# Mutating a minibinder against a putative proline dehydrogenase

The target is a putative proline dehydrogenase superfamily protein from Burkholderiaceae.

Target sequence: MNNEIKTLAAAALKGFAANPQYSQRFRQGTALREWLQVPASRYIVAGDAGTAVDRMRLLAGKGYEVGLEYVGENVTDRDEVRRIEAQYLQLIDLLPHGGLGRRTELNFDLSNVGLLIAPDLACEVTGRIVAAADEKGAFVTLSMERFPMVDDILSVFHRLAASHANIGITLQAYLHRTPDDLDAVLRTGRKIRLVKGVYDEIPERALPRSPALDDRYAELARRMTDAGIDRSFATQDPALIERLMRDGLLADRAEIEMLHGVQPTRLRDLRRDGVKCRVYGTFGDNWYLHFLHRLAEAPETVLQALADIHDPSRIVFGGEY

Starting binder sequence: MSEEDEDKIYEMLAEILEAAPDMDDESLIESFKLWLELYEAADRGDEEAVEEALERLRRIIRR

Predicted complex (target, then binder):
Amino acid sequence: MNNEIKTLAAAALKGFAANPQYSQRFRQGTALREWLQVPASRYIVAGDAGTAVDRMRLLAGKGYEVGLEYVGENVTDRDEVRRIEAQYLQLIDLLPHGGLGRRTELNFDLSNVGLLIAPDLACEVTGRIVAAADEKGAFVTLSMERFPMVDDILSVFHRLAASHANIGITLQAYLHRTPDDLDAVLRTGRKIRLVKGVYDEIPERALPRSPALDDRYAELARRMTDAGIDRSFATQDPALIERLMRDGLLADRAEIEMLHGVQPTRLRDLRRDGVKCRVYGTFGDNWYLHFLHRLAEAPETVLQALADIHDPSRIVFGGEY
Amino acid sequence: MSEEDEDKIYEMLAEILEAAPDMDDESLIESFKLWLELYEAADRGDEEAVEEALERLRRIIRR
Repeated sequence: MNNEIKTLAAAALKGFAANPQYSQRFRQGTALREWLQVPASRYIVAGDAGTAVDRMRLLAGKGYEVGLEYVGENVTDRDEVRRIEAQYLQLIDLLPHGGLGRRTELNFDLSNVGLLIAPDLACEVTGRIVAAADEKGAFVTLSMERFPMVDDILSVFHRLAASHANIGITLQAYLHRTPDDLDAVLRTGRKIRLVKGVYDEIPERALPRSPALDDRYAELARRMTDAGIDRSFATQDPALIERLMRDGLLADRAEIEMLHGVQPTRLRDLRRDGVKCRVYGTFGDNWYLHFLHRLAEAPETVLQALADIHDPSRIVFGGEY
Repeated sequence: MSEEDEDKIYEMLAEILEAAPDMDDESLIESFKLWLELYEAADRGDEEAVEEALERLRRIIRR
């Protein structure tokens, strides 16, 4: 089948997603936004924090670990940082004391809480969110971002891990530096989310999608398992999941984590097989980029989106879990 | 559907998306609806309908 043509379609979707004129149109409430809101709701937990908490409680009741990220834009001004902080504090306030019956995860990019303004600002804002989350039995896992930000993200993580137990970090298997960075992160004893990596990094910095990347992922997973830390293997790749299972790496404090709406039936099958499973949810009104990136990862899902528009009853929250 | 028709379908999707910033919402929505017609024609093997849908899409995109 034609991987070259699907790659072209995926690149076009990413280009469309990256167009600032379209981001601006989506914020202004266009006819296109209204039309696409139906299929977008497959991948977005809710527009607001209250509904997001209620829906994640439903998934927790089915036996899933749950997590939420507020969908945001790249942030370069302090007023927007304060608004994002307020979104997380409001979300945390809505969590019941004792949680959702499962340990709730909060996720964000440090660039959305001021990293690009000043690392000290990101550290202060994140520290307040982490402290508030701790009072509700929740924890924060920081995303890893593009290569130039890796040092600053790790620095903020290590500073916060020195003072807080309920913070974790994402590492990207494809970066050549990650095996070395893992040494220091493992010494903190904190949770690690392991992803392959999704940015277009040059080969001097990162492995391509390849058997070599899968080998590195599995070796990093083994090192995390041997260290006995809480760990999430965030991947939808069935061959990699099967490998992790065969290698005995999905036991104890390990979990498989998937984005909400992408492969819920596969995650359900894993849960029924006794694998600990986490749903990574997103919420908020600015869902545009998240949705288009979902389509770009599998351009054939454009047909699913058009079917969803034609028959909105195809989307029932939690129905496939 | 044939491999050739599948290639035409995804090539046209990329063309719609590349043209999208210059289209108003109604034209872009129409383009996606025509793209579905293209897919359905290809799925049933109706090559005349495939070419007709492609021609209609190219007309919208090039305007």

Every structure here is predicted, and every binding outcome is computed from those structures rather than measured.

## Trial 1: Y39Q

Binder Y39, in helix 2, rests against target L303 and is changed to glutamine. Of the starting design and the Y39Q variant, the better predicted binder is the starting design, by a wide margin.

The variant cannot be placed reliably on the target, so there are no new contacts to read. A flexible polar amide is probably a poor substitute for a flat ring against leucine. The starting design remains the running best.

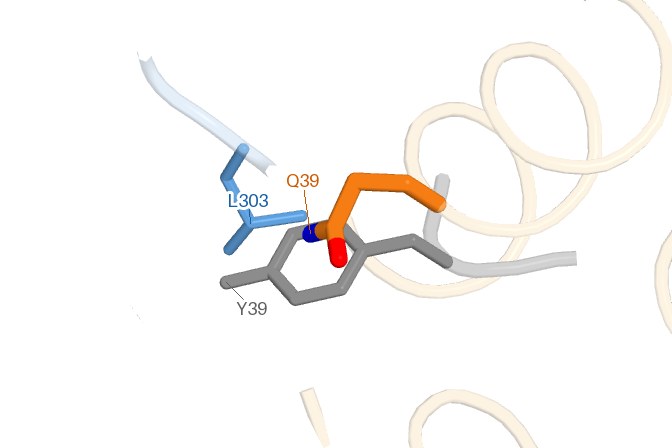
Y39Q beside target L303, with the old side chain in gray, the new one in orange and target residues in blue. Throughout, dashed lines are the polar contacts of just the one model drawn; the text goes by what most predictions agree on, which may be fewer bonds.

## Trial 2: A14T

Binder A14, in helix 1, only grazes target L8, A9 and A12. After A14T, the predicted affinity is about the same.

The threonine settles against target A12, but this small addition apparently counts for little here. The mutation is not kept.

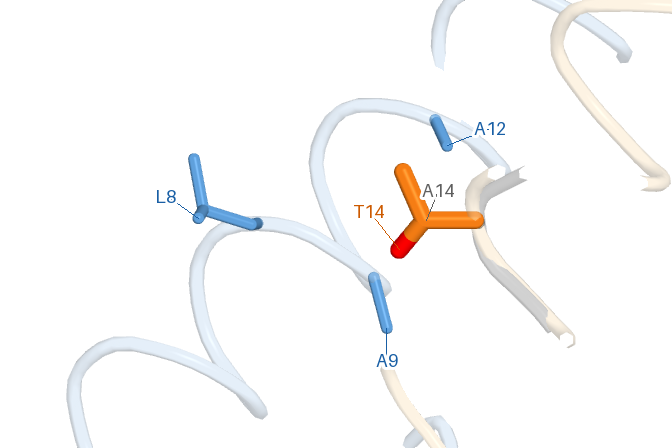
A14T with target L8, A9 and A12.

## Trial 3: L36Y+Y39H

In binder helix 2, L36 lies against target L306 and Y39 against target L303. One would expect the L36Y+Y39H variant to bind more tightly than the running best.

Y36 keeps the contact with target L306 and extends to A307, while H39 still meets L303. The tyrosine may cover more of this target helix, and histidine retains a flat ring that glutamine lacks. Neither mutation can be credited alone, and both are carried forward.

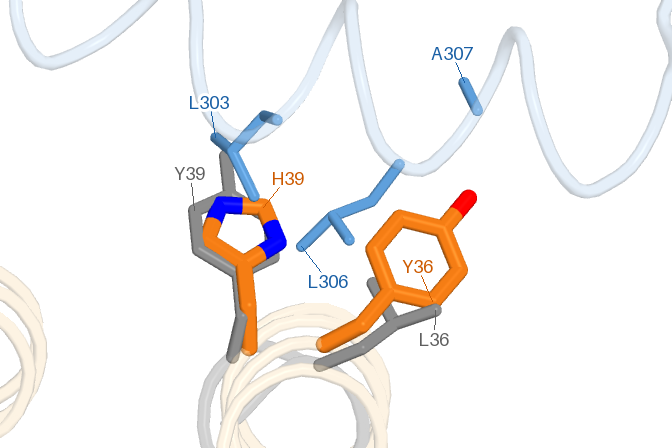
L36Y+Y39H with target L303, L306 and A307.

## Trial 4: L17I+I29W

Binder L17, in helix 1, touches target A12, L13 and F16, while binder I29, in helix 2, touches target A31, L32 and W35. Given L17I+I29W, the model would expect greatly diminished binding.

No trustworthy bound arrangement emerges. Isoleucine branches closer to the backbone than leucine, and tryptophan adds considerable bulk, so either could spoil a close fit. Both mutations are dropped.

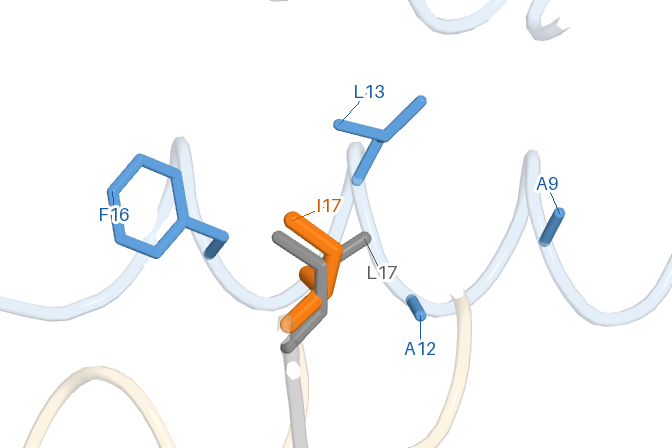
L17I with target A9, A12, L13 and F16.

## Trial 5: E6M

Binder E6, early in helix 1, leans on target M1 and hydrogen bonds to its backbone. Under E6M, predicted binding is roughly preserved.

Methionine keeps the packing and gives up the hydrogen bond, which suggests that this bond at the end of the target chain is worth little. The running best keeps E6.

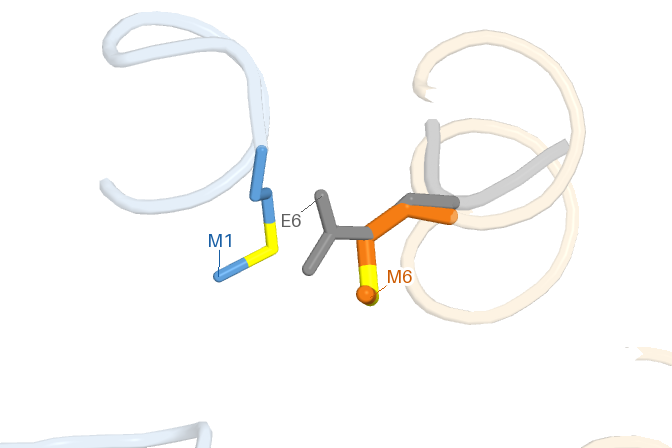
E6M beside target M1.

## Trial 6: W35N

Binder W35, in helix 2, spans target V302, L303 and L306 and is replaced by asparagine. Modelled binding strength for the variant seems far lower than for the running best.

N35 merely brushes target L306. Elsewhere, binder E6 and Y10 lose their packing with target M1, Y10 picks up target I5, and binder D25 loses its hydrogen bond to the target L32 backbone. A small polar residue probably cannot cover the hydrophobic patch, letting the binder shift. The tryptophan stays.

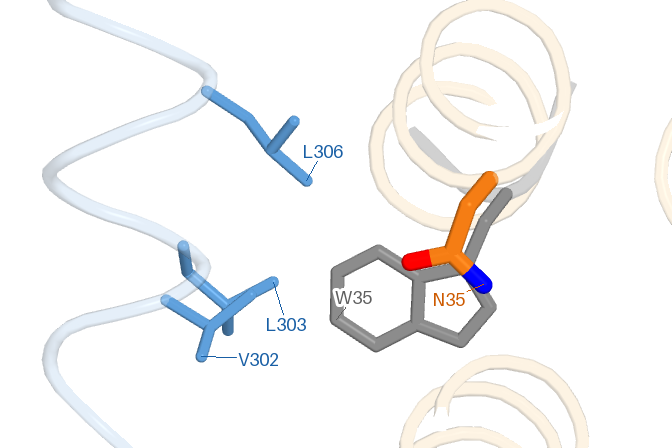
Binder W35N with target V302, L303 and L306.

## Trial 7: A14T

A14T is now made on the design carrying L36Y+Y39H, where binder A14 rests on target L8. Between the running best and this variant, the prediction favors the variant.

T14 hydrogen bonds to the backbone of target A9, a bond not seen in trial 2. The helix 2 mutations may have altered the binder's seating enough to bring the hydroxyl within reach, so a mutation's value can depend on its background. A14T is carried forward.

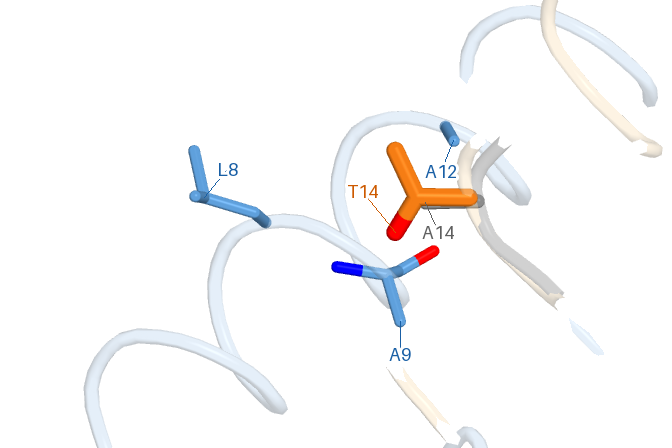
A14T with target L8, A9 and A12.

## Trial 8: I29K

Binder I29 sits against target A31, L32 and W35. After I29K, the computed affinity is lower.

Lysine holds on to target W35 alone, and binder K33 loses its own contact with that ring. The site likely prefers a compact hydrophobic side chain to a long charged one. I29 is retained.

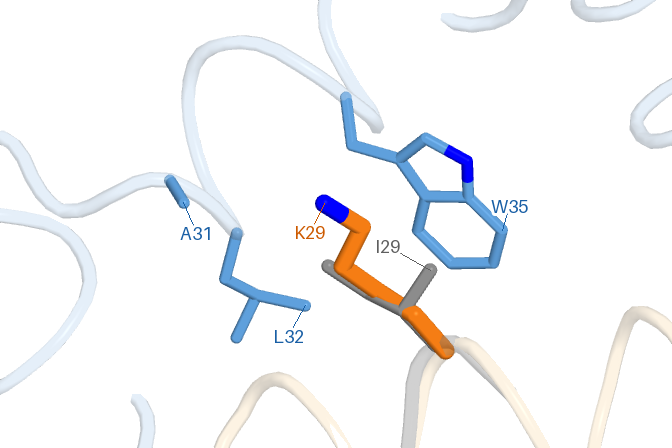
I29K with target A31, L32 and W35.

## Trial 9: E11V

Binder E11, in helix 1, lies against target I5. One would expect the E11V variant to bind about as tightly as the running best.

Valine touches the same residue, so this contact seems to need neither the charge nor a more hydrophobic partner. E11 stays.

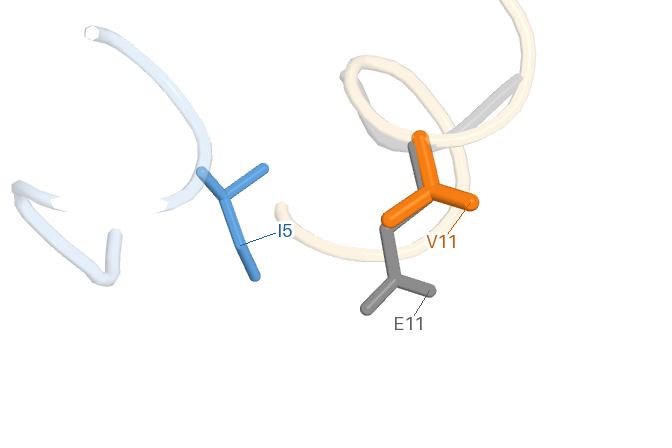
E11V beside target I5.

## Trial 10: L13V

Binder L13 reaches from helix 1 to target V302. Given L13V, expected binding is sharply diminished.

V13 loses that contact and only skims target A9. Valine is probably too short to bridge the gap, and it is also less comfortable in a helix. The leucine is kept.

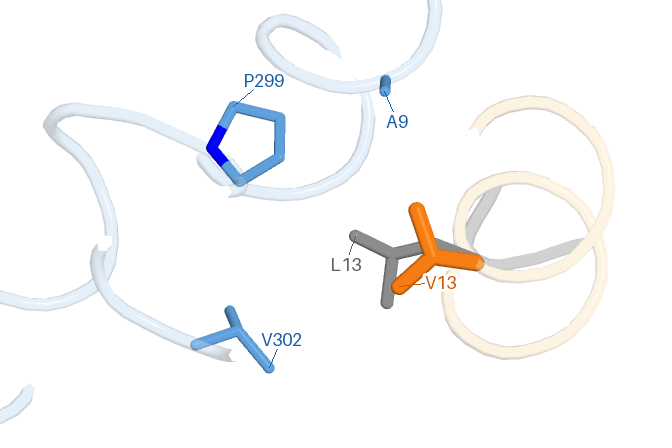
Binder L13V with target A9, P299 and V302.

## Trial 11: E6G+I29T

In the running best, binder E6 touches and hydrogen bonds to target N2 and forms a salt bridge with target K6. Binder I29 contacts target A31, L32 and W35. Under E6G+I29T, predicted binding is severely impaired.

G6 hardly reaches target M1, and T29 keeps only target W35. The lost packing at 29 resembles that of I29K, but glycine also removes polar contacts and may loosen helix 1, so the blame cannot be assigned. Neither mutation is kept.

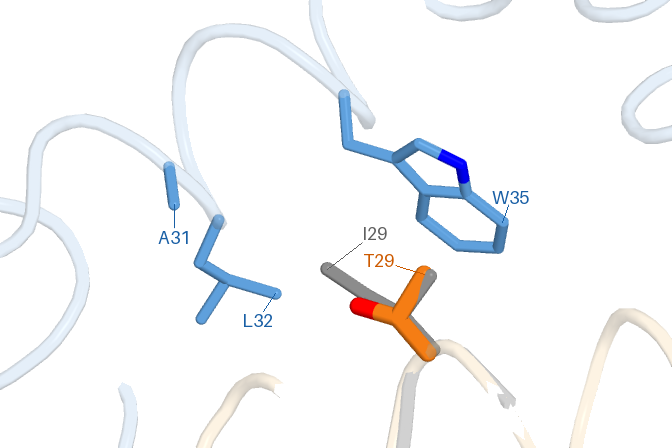
I29T with target A31, L32 and W35.

## Trial 12: K33E

Binder K33, in helix 2, lies along target W35, and K33E reverses its charge. Predicted binding strength comes out higher than for the running best.

E33 keeps the packing and adds hydrogen bonds to target W35 and H310. A carboxylate can accept bonds from ring NH groups, which lysine cannot, and that likely explains the gain. K33E is carried forward.

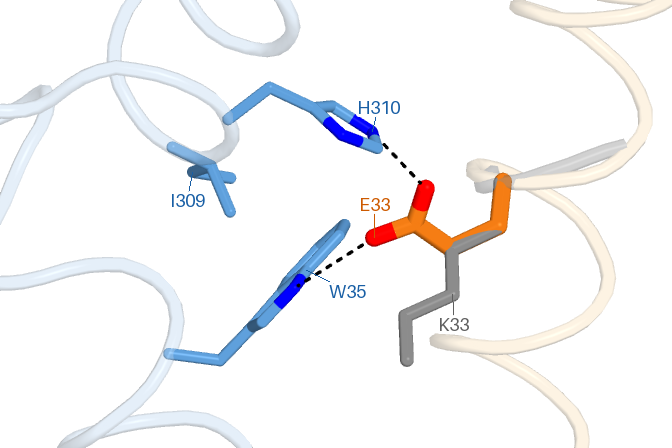
K33E with target W35, I309 and H310.

## Trial 13: L13K

Binder L13, still against target V302, becomes lysine. Of the running best and the L13K variant, the running best is by far the better predicted binder.

The variant has no dependable position on the target. Lysine has the length that valine lacks, but it would presumably put a charge in hydrophobic surroundings. The mutation is discarded.

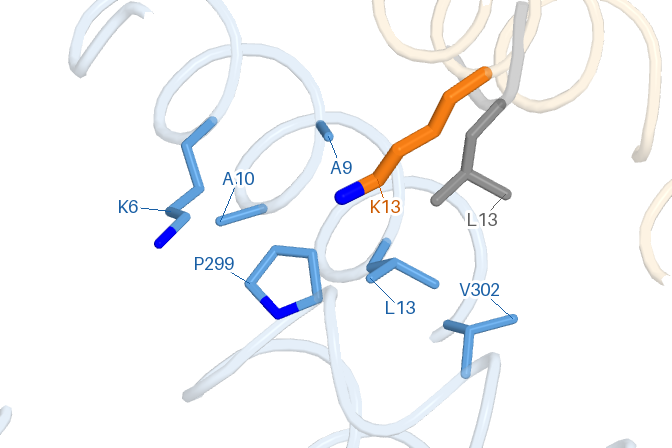
Binder L13K, laid onto the earlier design's pose, with target K6, A9, A10, L13, P299 and V302.

## Trial 14: D25E

Binder D25, near the start of helix 2, forms a salt bridge with target R25 and hydrogen bonds to target T30 and the backbone of L32, whose surface it also touches. After D25E, the modelled affinity is essentially unchanged.

E25 gives up target R25 and T30, bonds to the backbone of both A31 and L32, and still rests on L32. Binder L13 also slips off target V302. The new bond may partly compensate, but the contacts do not fully explain the even result. D25 stays.

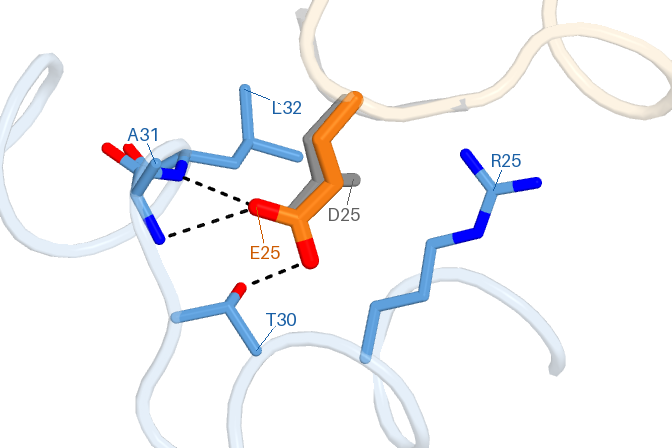
D25E with target R25, T30, A31 and L32.

## Trial 15: L13A+E33T

Binder L13 meets target V302, while binder E33 rests on target W35 and hydrogen bonds to it and to H310. One would expect the L13A+E33T variant to bind much more weakly than the running best.

A13 makes no consistent contact, and T33 only grazes target W35. Binder Y10 loses target E300, and binder D25 loses its bond to the target L32 backbone. Binder A20 gains a backbone hydrogen bond to target R25, and binder P21 meets target Y22. Both mutations remove features that single mutations suggest are useful, so both may contribute. Neither is kept.

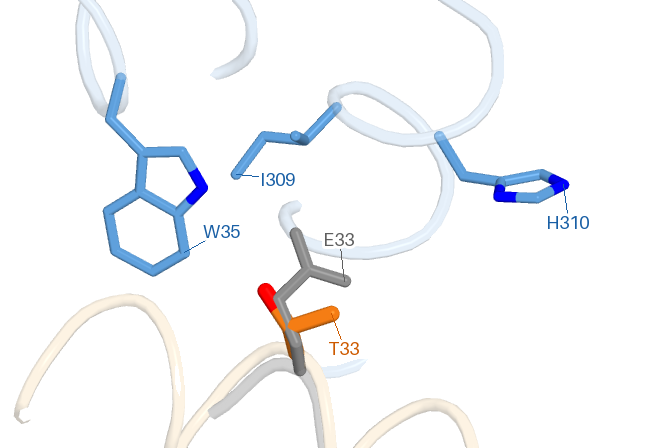
E33T with target W35, I309 and H310.

## Trial 16: W35I+Y36M

Binder W35 covers target V302, L303 and L306, and binder Y36 covers target L306, A307 and H310. Given W35I+Y36M, the model would expect diminished binding.

I35 retains only target L306 and M36 loses H310, while binder Y10 gains target A9. The replacements are hydrophobic but probably cover too little surface compared with the rings, though their separate effects are unknown. The pair is dropped.

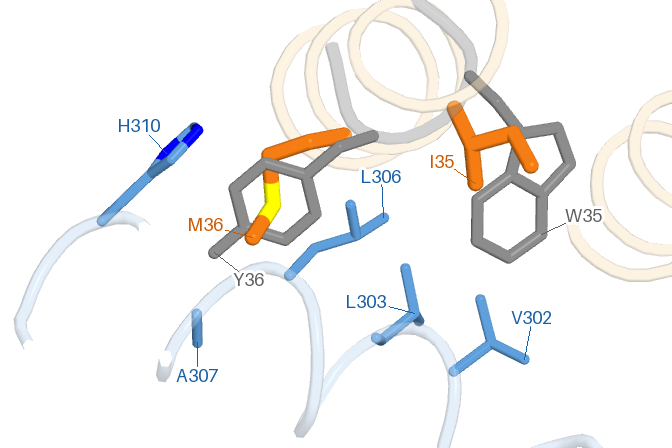
Binder W35I+Y36M with target V302, L303, L306, A307 and H310.

## The design with A14T+K33E+L36Y+Y39H

The overall best design carries A14T+K33E+L36Y+Y39H. It is predicted to bind far better than the starting design, and its interface is modelled with confidence.

Final binder sequence: MSEEDEDKIYEMLTEILEAAPDMDDESLIESFELWYELHEAADRGDEEAVEEALERLRRIIRR

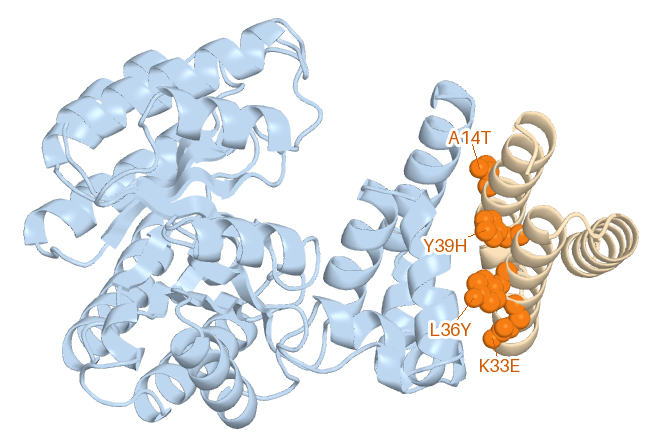
The whole final complex, with the target in pale blue, the binder in pale orange and the side chains that differ from the start as orange spheres.

## What this target wants from a binder

The predictions favor broad hydrophobic coverage of target V302, L303 and L306. That means leucine at binder position 13, tryptophan at 35 and a ring at 39, with Y36 and H39 the best pairing tried. They also favor isoleucine at binder 29 against target A31, L32 and W35. Binder L17, A20 and L28 gather around target F16, and binder F32 meets target W35, but no trial isolates their contributions.

Polar side chains are favored where they find a partner: glutamate at binder 33 for target W35 and H310, and threonine at 14 when it can reach the target A9 backbone. Either acidic residue serves at binder 25, and E6M and E11V make little predicted difference.

The changes to avoid, by these predictions, are a shorter or charged residue at binder 13, a small polar one at 35, glutamine at 39 and lysine at 29. Hydrophobicity alone does not appear sufficient either: L13V, L17I+I29W and W35I+Y36M all lower predicted binding, so size and shape likely matter too.